The target is stress response protein NhaX from Pectinidae, possibly a single domain of it.

Target sequence: MAEQTTNSLKKVLIAMDGSENAEYAFNWYIDVCHKGGNYVILCHVGDYKGLVHTPVMSLDANLVQRMISEEENRIKLLMAKFSEMLKRAMVDGKVIRATGEPGEAVVRTAKEQDVDYIVTGSRGLGTIRRTFLGSTSDYILHHSHIPVTIVQVPSDKK

Starting binder sequence: SPGMSPDEEKEMKELLKRLKKMLQEMGGEPLNDPRKELEKLMKEGGLTKEEIMKRVEKIMEKVIEITMKEKEAQNNQ

In silico complex, binder last:
């Protein structure tokens, strides 16, 4: 398994929003870009805007706590799925959860983890087909100070 | 400069009072920082409705983040 080539180890962050496009980007990275010994961080961002704008603004403590518990369970299952993906690919890495605006949180996490480059899908959950880039990928591209790989999902694969 | 109309001022004070009650009911020391931020907001004068709502949104984002971290920790025990 080990190669006697140059040691060009990289730390890579892959933005994982739970969409099929993000999963495609992960598999593409593994099949095409990954070099043995790279360290892979799968970063999921809990997007709380939906929680803030709807029942949360009712300011009912019981409702807010129930909604948060449901979101925590969803994220827990998703993080477990991402951990299993790393294990099945036999890749050294970890899964990180972040909070806040998705694009900003990804850029922030990449900086905090001293990442060499970012991988993201071209579109994510809720992306309108009119645009090539979803809002998250667009933000990452324009605000990252490190290389960004944008993986476009083939349109016929939808 | 003018902050809010009397009707808006009453509306915002009621909103902040409800948020304070909610934060008291949710309880716990980890929410002390959001509670302090709310107290500062309630004492500030000269704010527009938009400024108050933006601050409330930031407070709620912190409340949600802290509460999720607490539930994550409880599940990992």
């Amino acid at each position: 398994m080990a190669e006697q080539t140059t040691n060009s180890l990289k730390k890579v962050l892959i933005a994982m929003d739970g969409s099929e496009n993000a999963e495609y980007a992960f598999n593409w990275y593994i099949d095409v870009c990954h070099k043995g010994g790279n360290y892979v961080i799968l970063c999921h961002v809990g997007d709380y805007k939906g929680l803030v704008h709807t029942p949360v603004m009712s300011l009912d403590a019981n409702l807010v706590q129930r909604m948060i518990s449901e979101e925590e369970n969803r994220i827990k299952l998703l993080m477990a799925k991402f951990s299993e993906m790393l294990k099945r690919a036999m890749v050294d890495g970890k899964v990180i959860r972040a909070t806040g605006e998705p694009g900003e949180a990804v850029v922030r996490t990449a900086k905090e983890q001293d990442v060499d480059y970012i991988v993201t899908g071209s579109r994510g959950l809720g992306t309108i087909r009119r645009t090539f880039l979803g809002s998250t990928s667009d933000y990452i591209l324009h605000h990252s100070h490190i290389p960004v790989t944008i993986v476009q999902v083939p349109s016929d694969k939808k | 400069s003018p902050g809010m109309s009397p009707d808006e001022e009453k509306e915002m004070k009621e909103l902040l009072k409800r948020l304070k009650k909610m934060l008291q009911e949710m309880g716990g020391e980890p929410l002390n920082d959001p509670r302090k931020e709310l107290e500062k907001l309630m004492k500030e004068g000269g704010l527009t409705k938009e400024e108050i709502m933006k601050r409330v949104e930031k407070i709620m984002e912190k409340v949600i983040e802290i509460t999720m971290k607490e539930k994550e920790a409880q599940n990992n025990q």

All structures and binding effects here are computed estimates that only experiments could confirm.

The M60F/I64D variant of the starting binder, modelled in complex with the target, is seemingly a much weaker binder. Binder I64, in helix 3, rests against target Y48, L51 and I68, while binder M60 only grazes target L59. The variant cannot be placed reliably, so its contacts are unknown. A likely cost is burying aspartate's charge in a hydrophobic patch, though the phenylalanine may contribute. The starting design remains the template, the best design so far, on which substitutions are made.

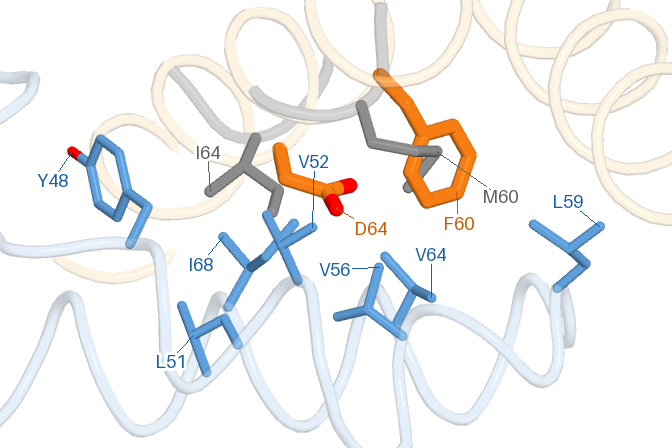
M60F/I64D laid onto the template's pose near target Y48, L51, L59 and I68, with old side chains gray, new ones orange and target residues blue. The close-ups each come from a single predicted structure, whose polar contacts are dashed; a bond that most other predictions lack is treated as absent in the text.

The way I read the prediction, E14Q/M22I/P30E is a loss for binding. Binder E14 and P30 have no steady contact with the target, but M22, in helix 1, lies across the target's L59, D60 and A61. No dependable pose emerges. Isoleucine is shorter and branched near the backbone, so it may not reach as methionine does.

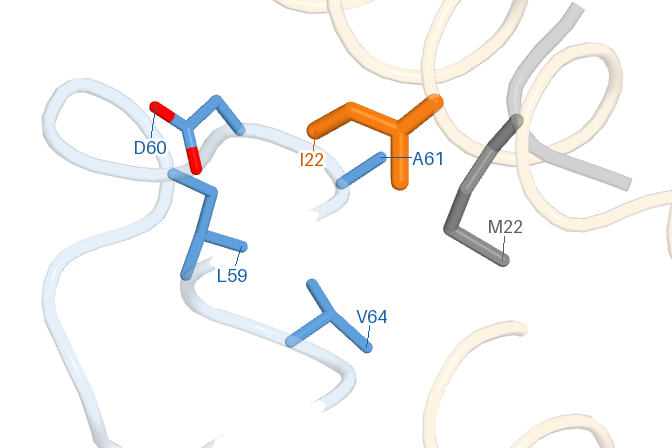
M22I beside target L59, D60, A61 and V64.

Introduce E65K/M68A and what you get is a predicted decline in binding. Binder M68, in helix 3, spans target Y48, I68, E71 and E72, and binder E65 meets target T99. The new arrangement is uncertain, but alanine could hardly cover methionine's surface. The charge reversal at 65 may also matter.

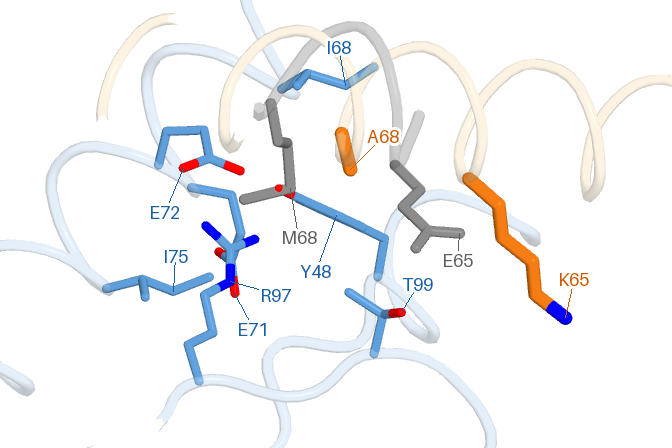
E65K/M68A with target Y48, I68, E71, E72 and T99.

With M22I/E72Y, the modelled binder appears to bind the target less tightly. Its placement is unresolved. Tyrosine cannot keep the salt bridge from binder E72 to target R97, and methionine is again removed from the target's L59 loop. Both designs containing M22I lose ground, which casts suspicion on it without isolating it.

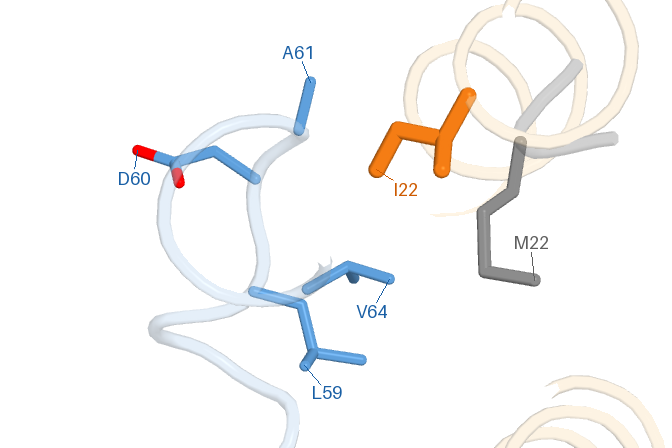
M22I against target L59, D60, A61 and V64.

E65D/M68E on the target: probable impairment, by the prediction. No trustworthy pose results. Aspartate shortens the binder side chain that reaches target T99, and glutamate at 68 would bring a negative charge toward target E71 and E72. Repulsion and lost hydrophobic contact are both plausible costs.

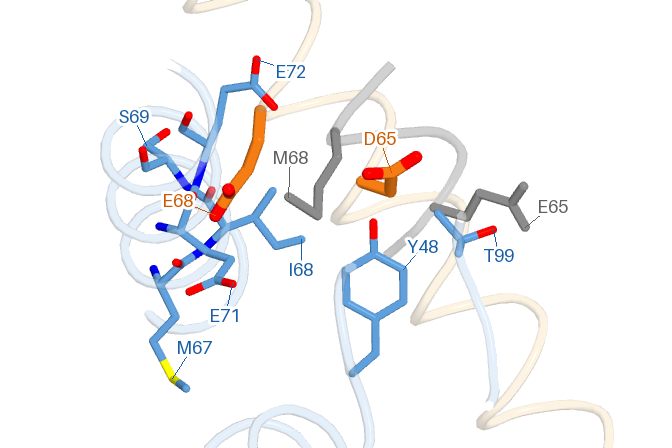
E65D/M68E laid onto the template's pose near target Y48, I68, E71, E72 and T99.

Our calculations indicate that E61L/E72Q strongly favors complex formation with the target. Binder E61, in helix 3, only brushes target V52, whereas leucine settles against target Y48, K49 and V52. Binder Q72 still touches target R97, without the salt bridge, and binder M22 gains contact with target V64. Leucine filling out a hydrophobic patch is the natural explanation, although the substitutions are not tested separately. This design becomes the template.

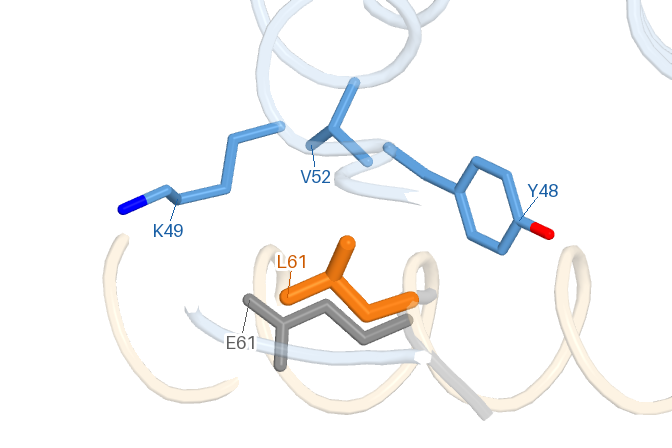
E61L with target Y48, K49 and V52.

The M22R/E25M/E65Q variant, modelled with the target, is seemingly a far weaker binder. In the template, binder M22 touches target L59, A61 and V64, E25 skims target A61, and E65 leans on target Y48. The variant has no reliable pose. Arginine's charge probably suits the nonpolar surroundings of position 22 poorly.

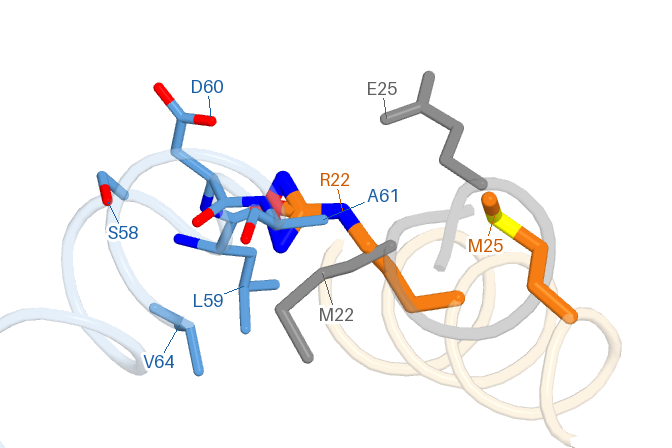
M22R/E25M near target L59, D60, A61 and V64.

As I see the prediction, E57S/M60Y/T67Y is a large loss for binding. These helix 3 positions all touch the target: E57 at V52, M60 at V52 and V64, and T67 at I68. The new contacts cannot be established. The aromatic rings may crowd the interface, while serine offers less surface than glutamate.

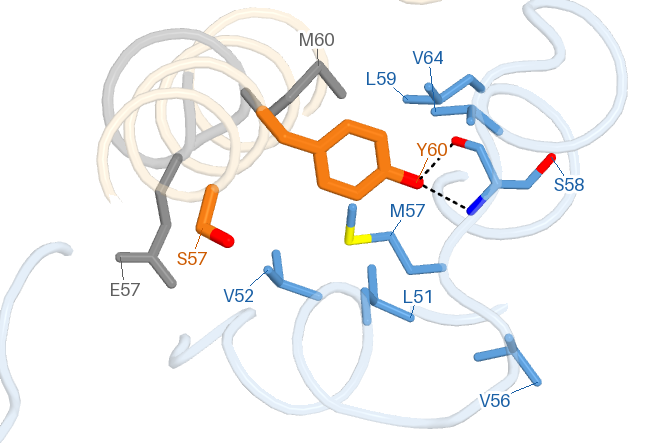
E57S/M60Y near target V52, V56, L59 and V64.

Introduce L15H/I64L and the computed result is a steep decline in binding. Binder L15, in helix 1, touches target L59, and binder I64 sits against target Y48, L51 and I68. The complex becomes uncertain. Histidine may be too polar for its neighbor, or position 64 may need isoleucine's particular shape as well as its hydrophobicity.

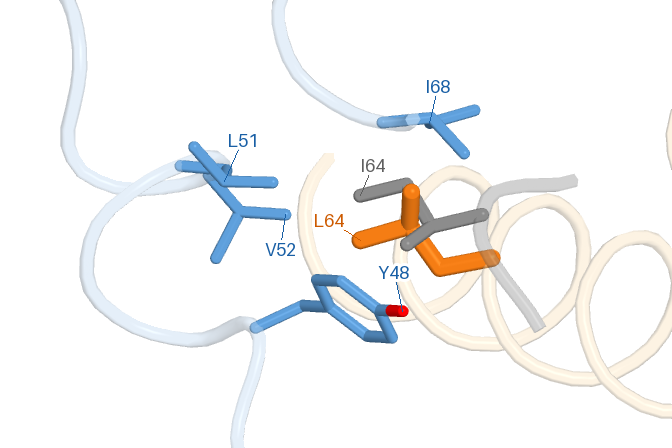
I64L among target Y48, L51, V52 and I68.

With E25R/M53F/E57N, the binder is predicted to bind much less tightly. Binder E25 and M53 make only glancing contact with target A61 and M57, respectively, while binder E57 rests on target V52. With no dependable pose for the variant, these modest contacts do not explain so large a drop.

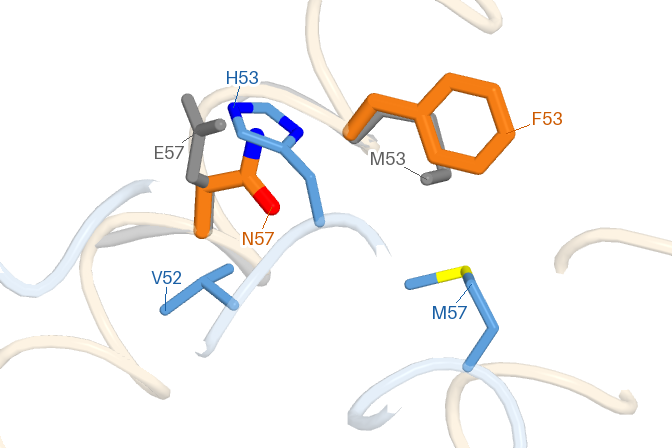
M53F/E57N laid onto the template's pose near target V52, H53 and M57.

E25L/E57P on the target: probable severe impairment in the model. The binder cannot be positioned with confidence. Proline lacks the backbone hydrogen that a helix needs, so it may distort helix 3 where position 57 meets target V52. The effect of leucine at the marginal position 25 is unknown.

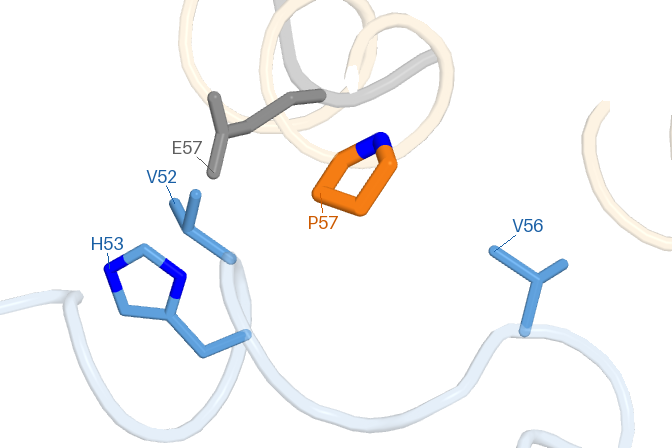
E57P beside target V52, H53 and V56.

Our calculations indicate that L61M/M68I/N75D disfavors complex formation. Binder M61 keeps target V52 but lets go of Y48 and K49. Binder I68 keeps target Y48 and E72 and adds T99, but loses target I68 and E71. Binder E65 also parts from target Y48. Binder D75 forms a salt bridge with target K76, which asparagine scarcely reaches, but this apparently cannot offset the thinner packing around Y48.

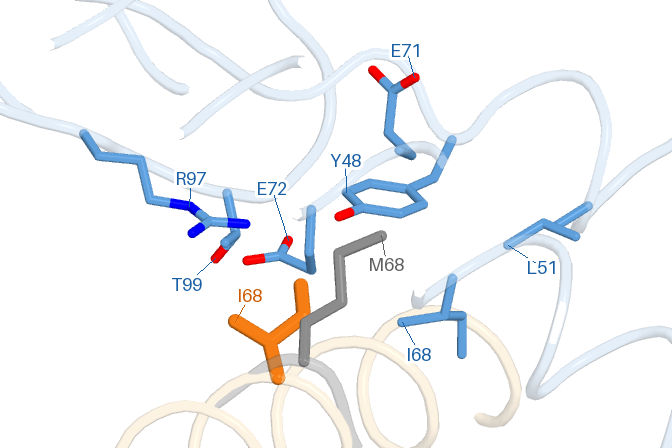
M68I with target Y48, I68, E71, E72 and T99.

The L15E/E25V variant, modelled in complex, is seemingly a much poorer binder, and its pose is uncertain. Glutamate puts a charge where binder L15 meets target L59. Like the earlier histidine, it may be too polar there, although valine at 25, near target A61, could share the blame.

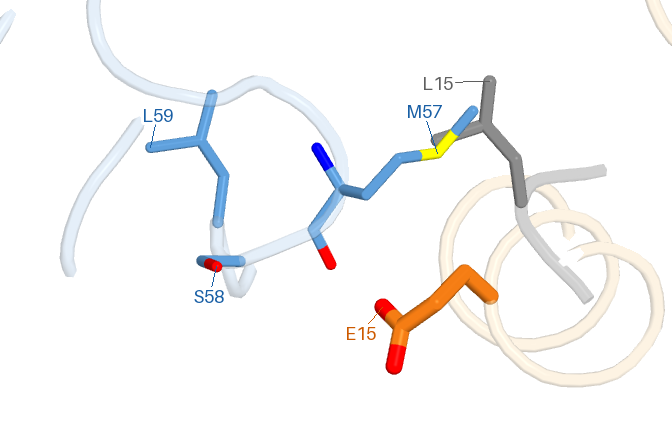
L15E near target M57, S58 and L59.

To my eye, the prediction makes L19K/L61S/N75Q a major loss for binding. Binder L19 lies against target L59, binder L61 covers target Y48, K49 and V52, and binder N75 is peripheral. No reliable placement is found. Swapping the leucines for a charged and a small polar residue plausibly weakens the hold of both helices.

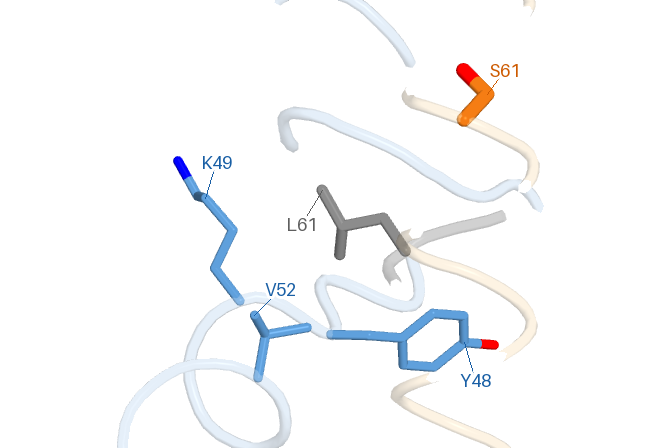
L61S laid onto the template's pose beside target Y48, K49 and V52.

Introduce M60W/L61Q and you get a sharp fall in predicted binding. Both original binder residues touch target V52, and the variant's contacts are unresolved. Tryptophan may be too bulky, as phenylalanine and tyrosine may have been at 60, and glutamine puts a polar group back at 61.

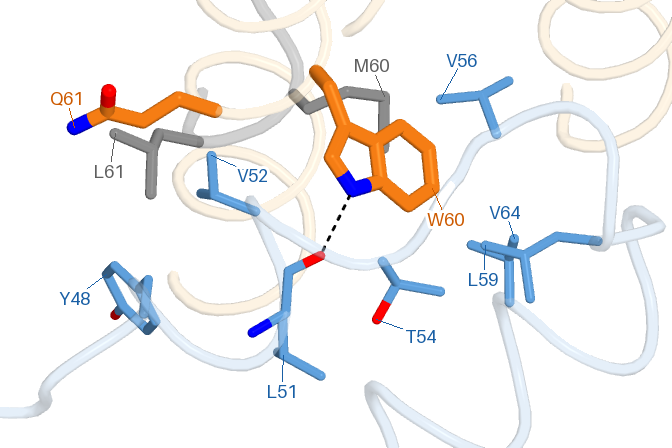
M60W/L61Q near target Y48, L51, V52 and V64.

With E57V/I64W, the modelled binder appears to hold the target far less tightly. It has no trustworthy pose. Tryptophan may not fit where binder I64 meets target Y48, L51 and I68, and valine, beside target V52, is less favorable in a helix than glutamate.

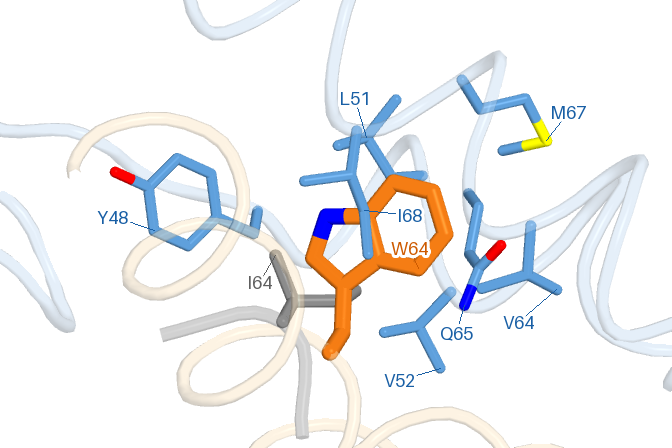
I64W laid onto the template's pose among target Y48, L51, V52 and I68.

L19F/K40A/N75D on the target: probable improvement, according to the model. Binder F19 keeps leucine's contact with target L59, with a larger hydrophobic side chain. Position 40, in helix 2, has no steady target contact before or after. Binder D75 forms a salt bridge with target K76, though it also approaches the like charge of target E72. The ring and the bridge could each help, but N75D has also appeared in a losing design and cannot be credited alone. This becomes the template.

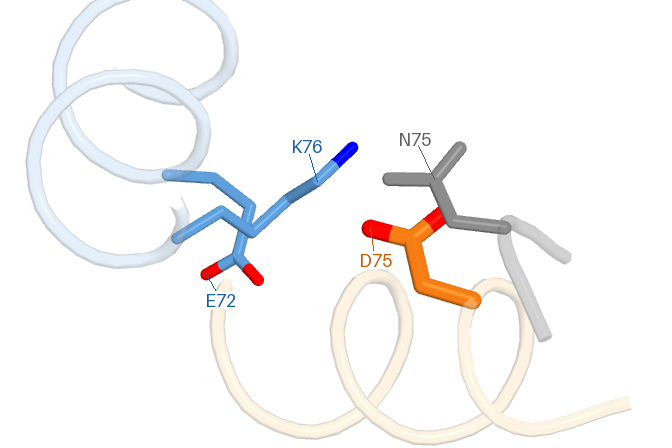
N75D with target E72 and K76.

Our calculations indicate that K69A/K71L favors complex formation. Binder K69 only skims target T99, and alanine makes no steady contact. Binder K71 touches target I68, S69 and E72 and hydrogen bonds to S69, whereas leucine keeps only the contact with E72. The contacts therefore do not explain the gain, though alanine and leucine both suit a helix and might steady helix 3. Both substitutions are kept.

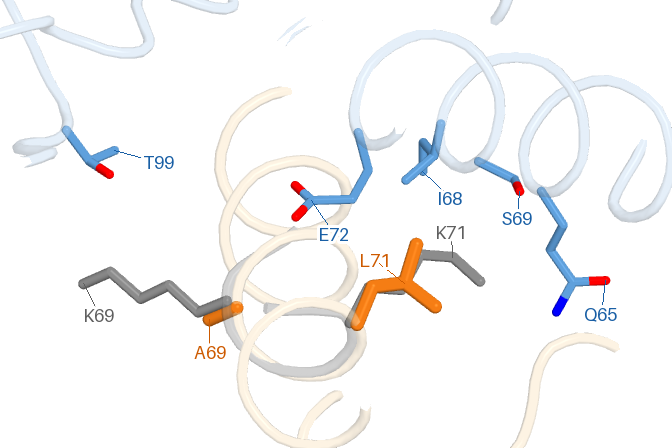
K69A/K71L near target I68, S69, E72 and T99.

This last design is the best overall. It carries L19F/K40A/E61L/K69A/K71L/E72Q/N75D, has a confidently modelled interface, and is predicted to bind far better than the start.

Final binder sequence: SPGMSPDEEKEMKELLKRFKKMLQEMGGEPLNDPRKELEALMKEGGLTKEEIMKRVEKIMLKVIEITMAELQAQDNQ

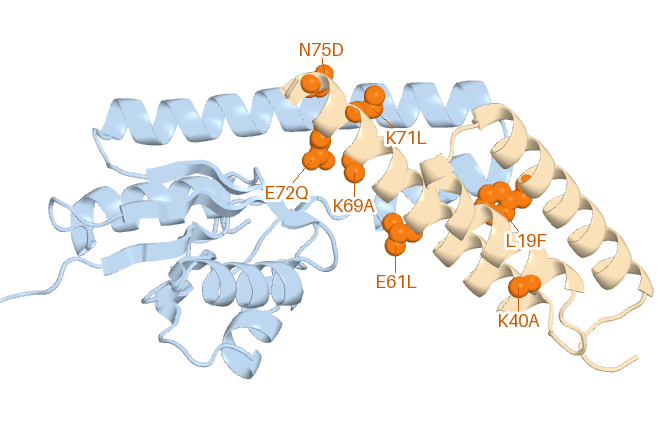
The final complex, with the target pale blue, the binder pale orange and side chains that differ from the start as orange spheres.

The predictions favor a binder that covers two largely hydrophobic areas of this target. On helix 1, binder L15, R18, F19 and M22 gather around target L59, with R18 hydrogen bonding to the backbone of target S58 and M26 reaching target A61, V64 and Q65. Nonpolar side chains are favored at 15 and 19, and methionine at 22. On helix 3, binder M60, L61, I64 and M68 cover the surface around target Y48, L51, V52 and I68, flanked by binder E57, E65 and T67. Fit appears to matter here, since even designs with conservative hydrophobic swaps lose ground. At the edge, the favored design sets Q72 against target R97, D75 against target K76 and L71 against target E72.

The predictions argue against charged or polar replacements in either hydrophobic area, aromatic rings at 60 or 64, a shortened side chain at 68, and proline within helix 3. Because every design changes several residues together, these preferences remain inferences.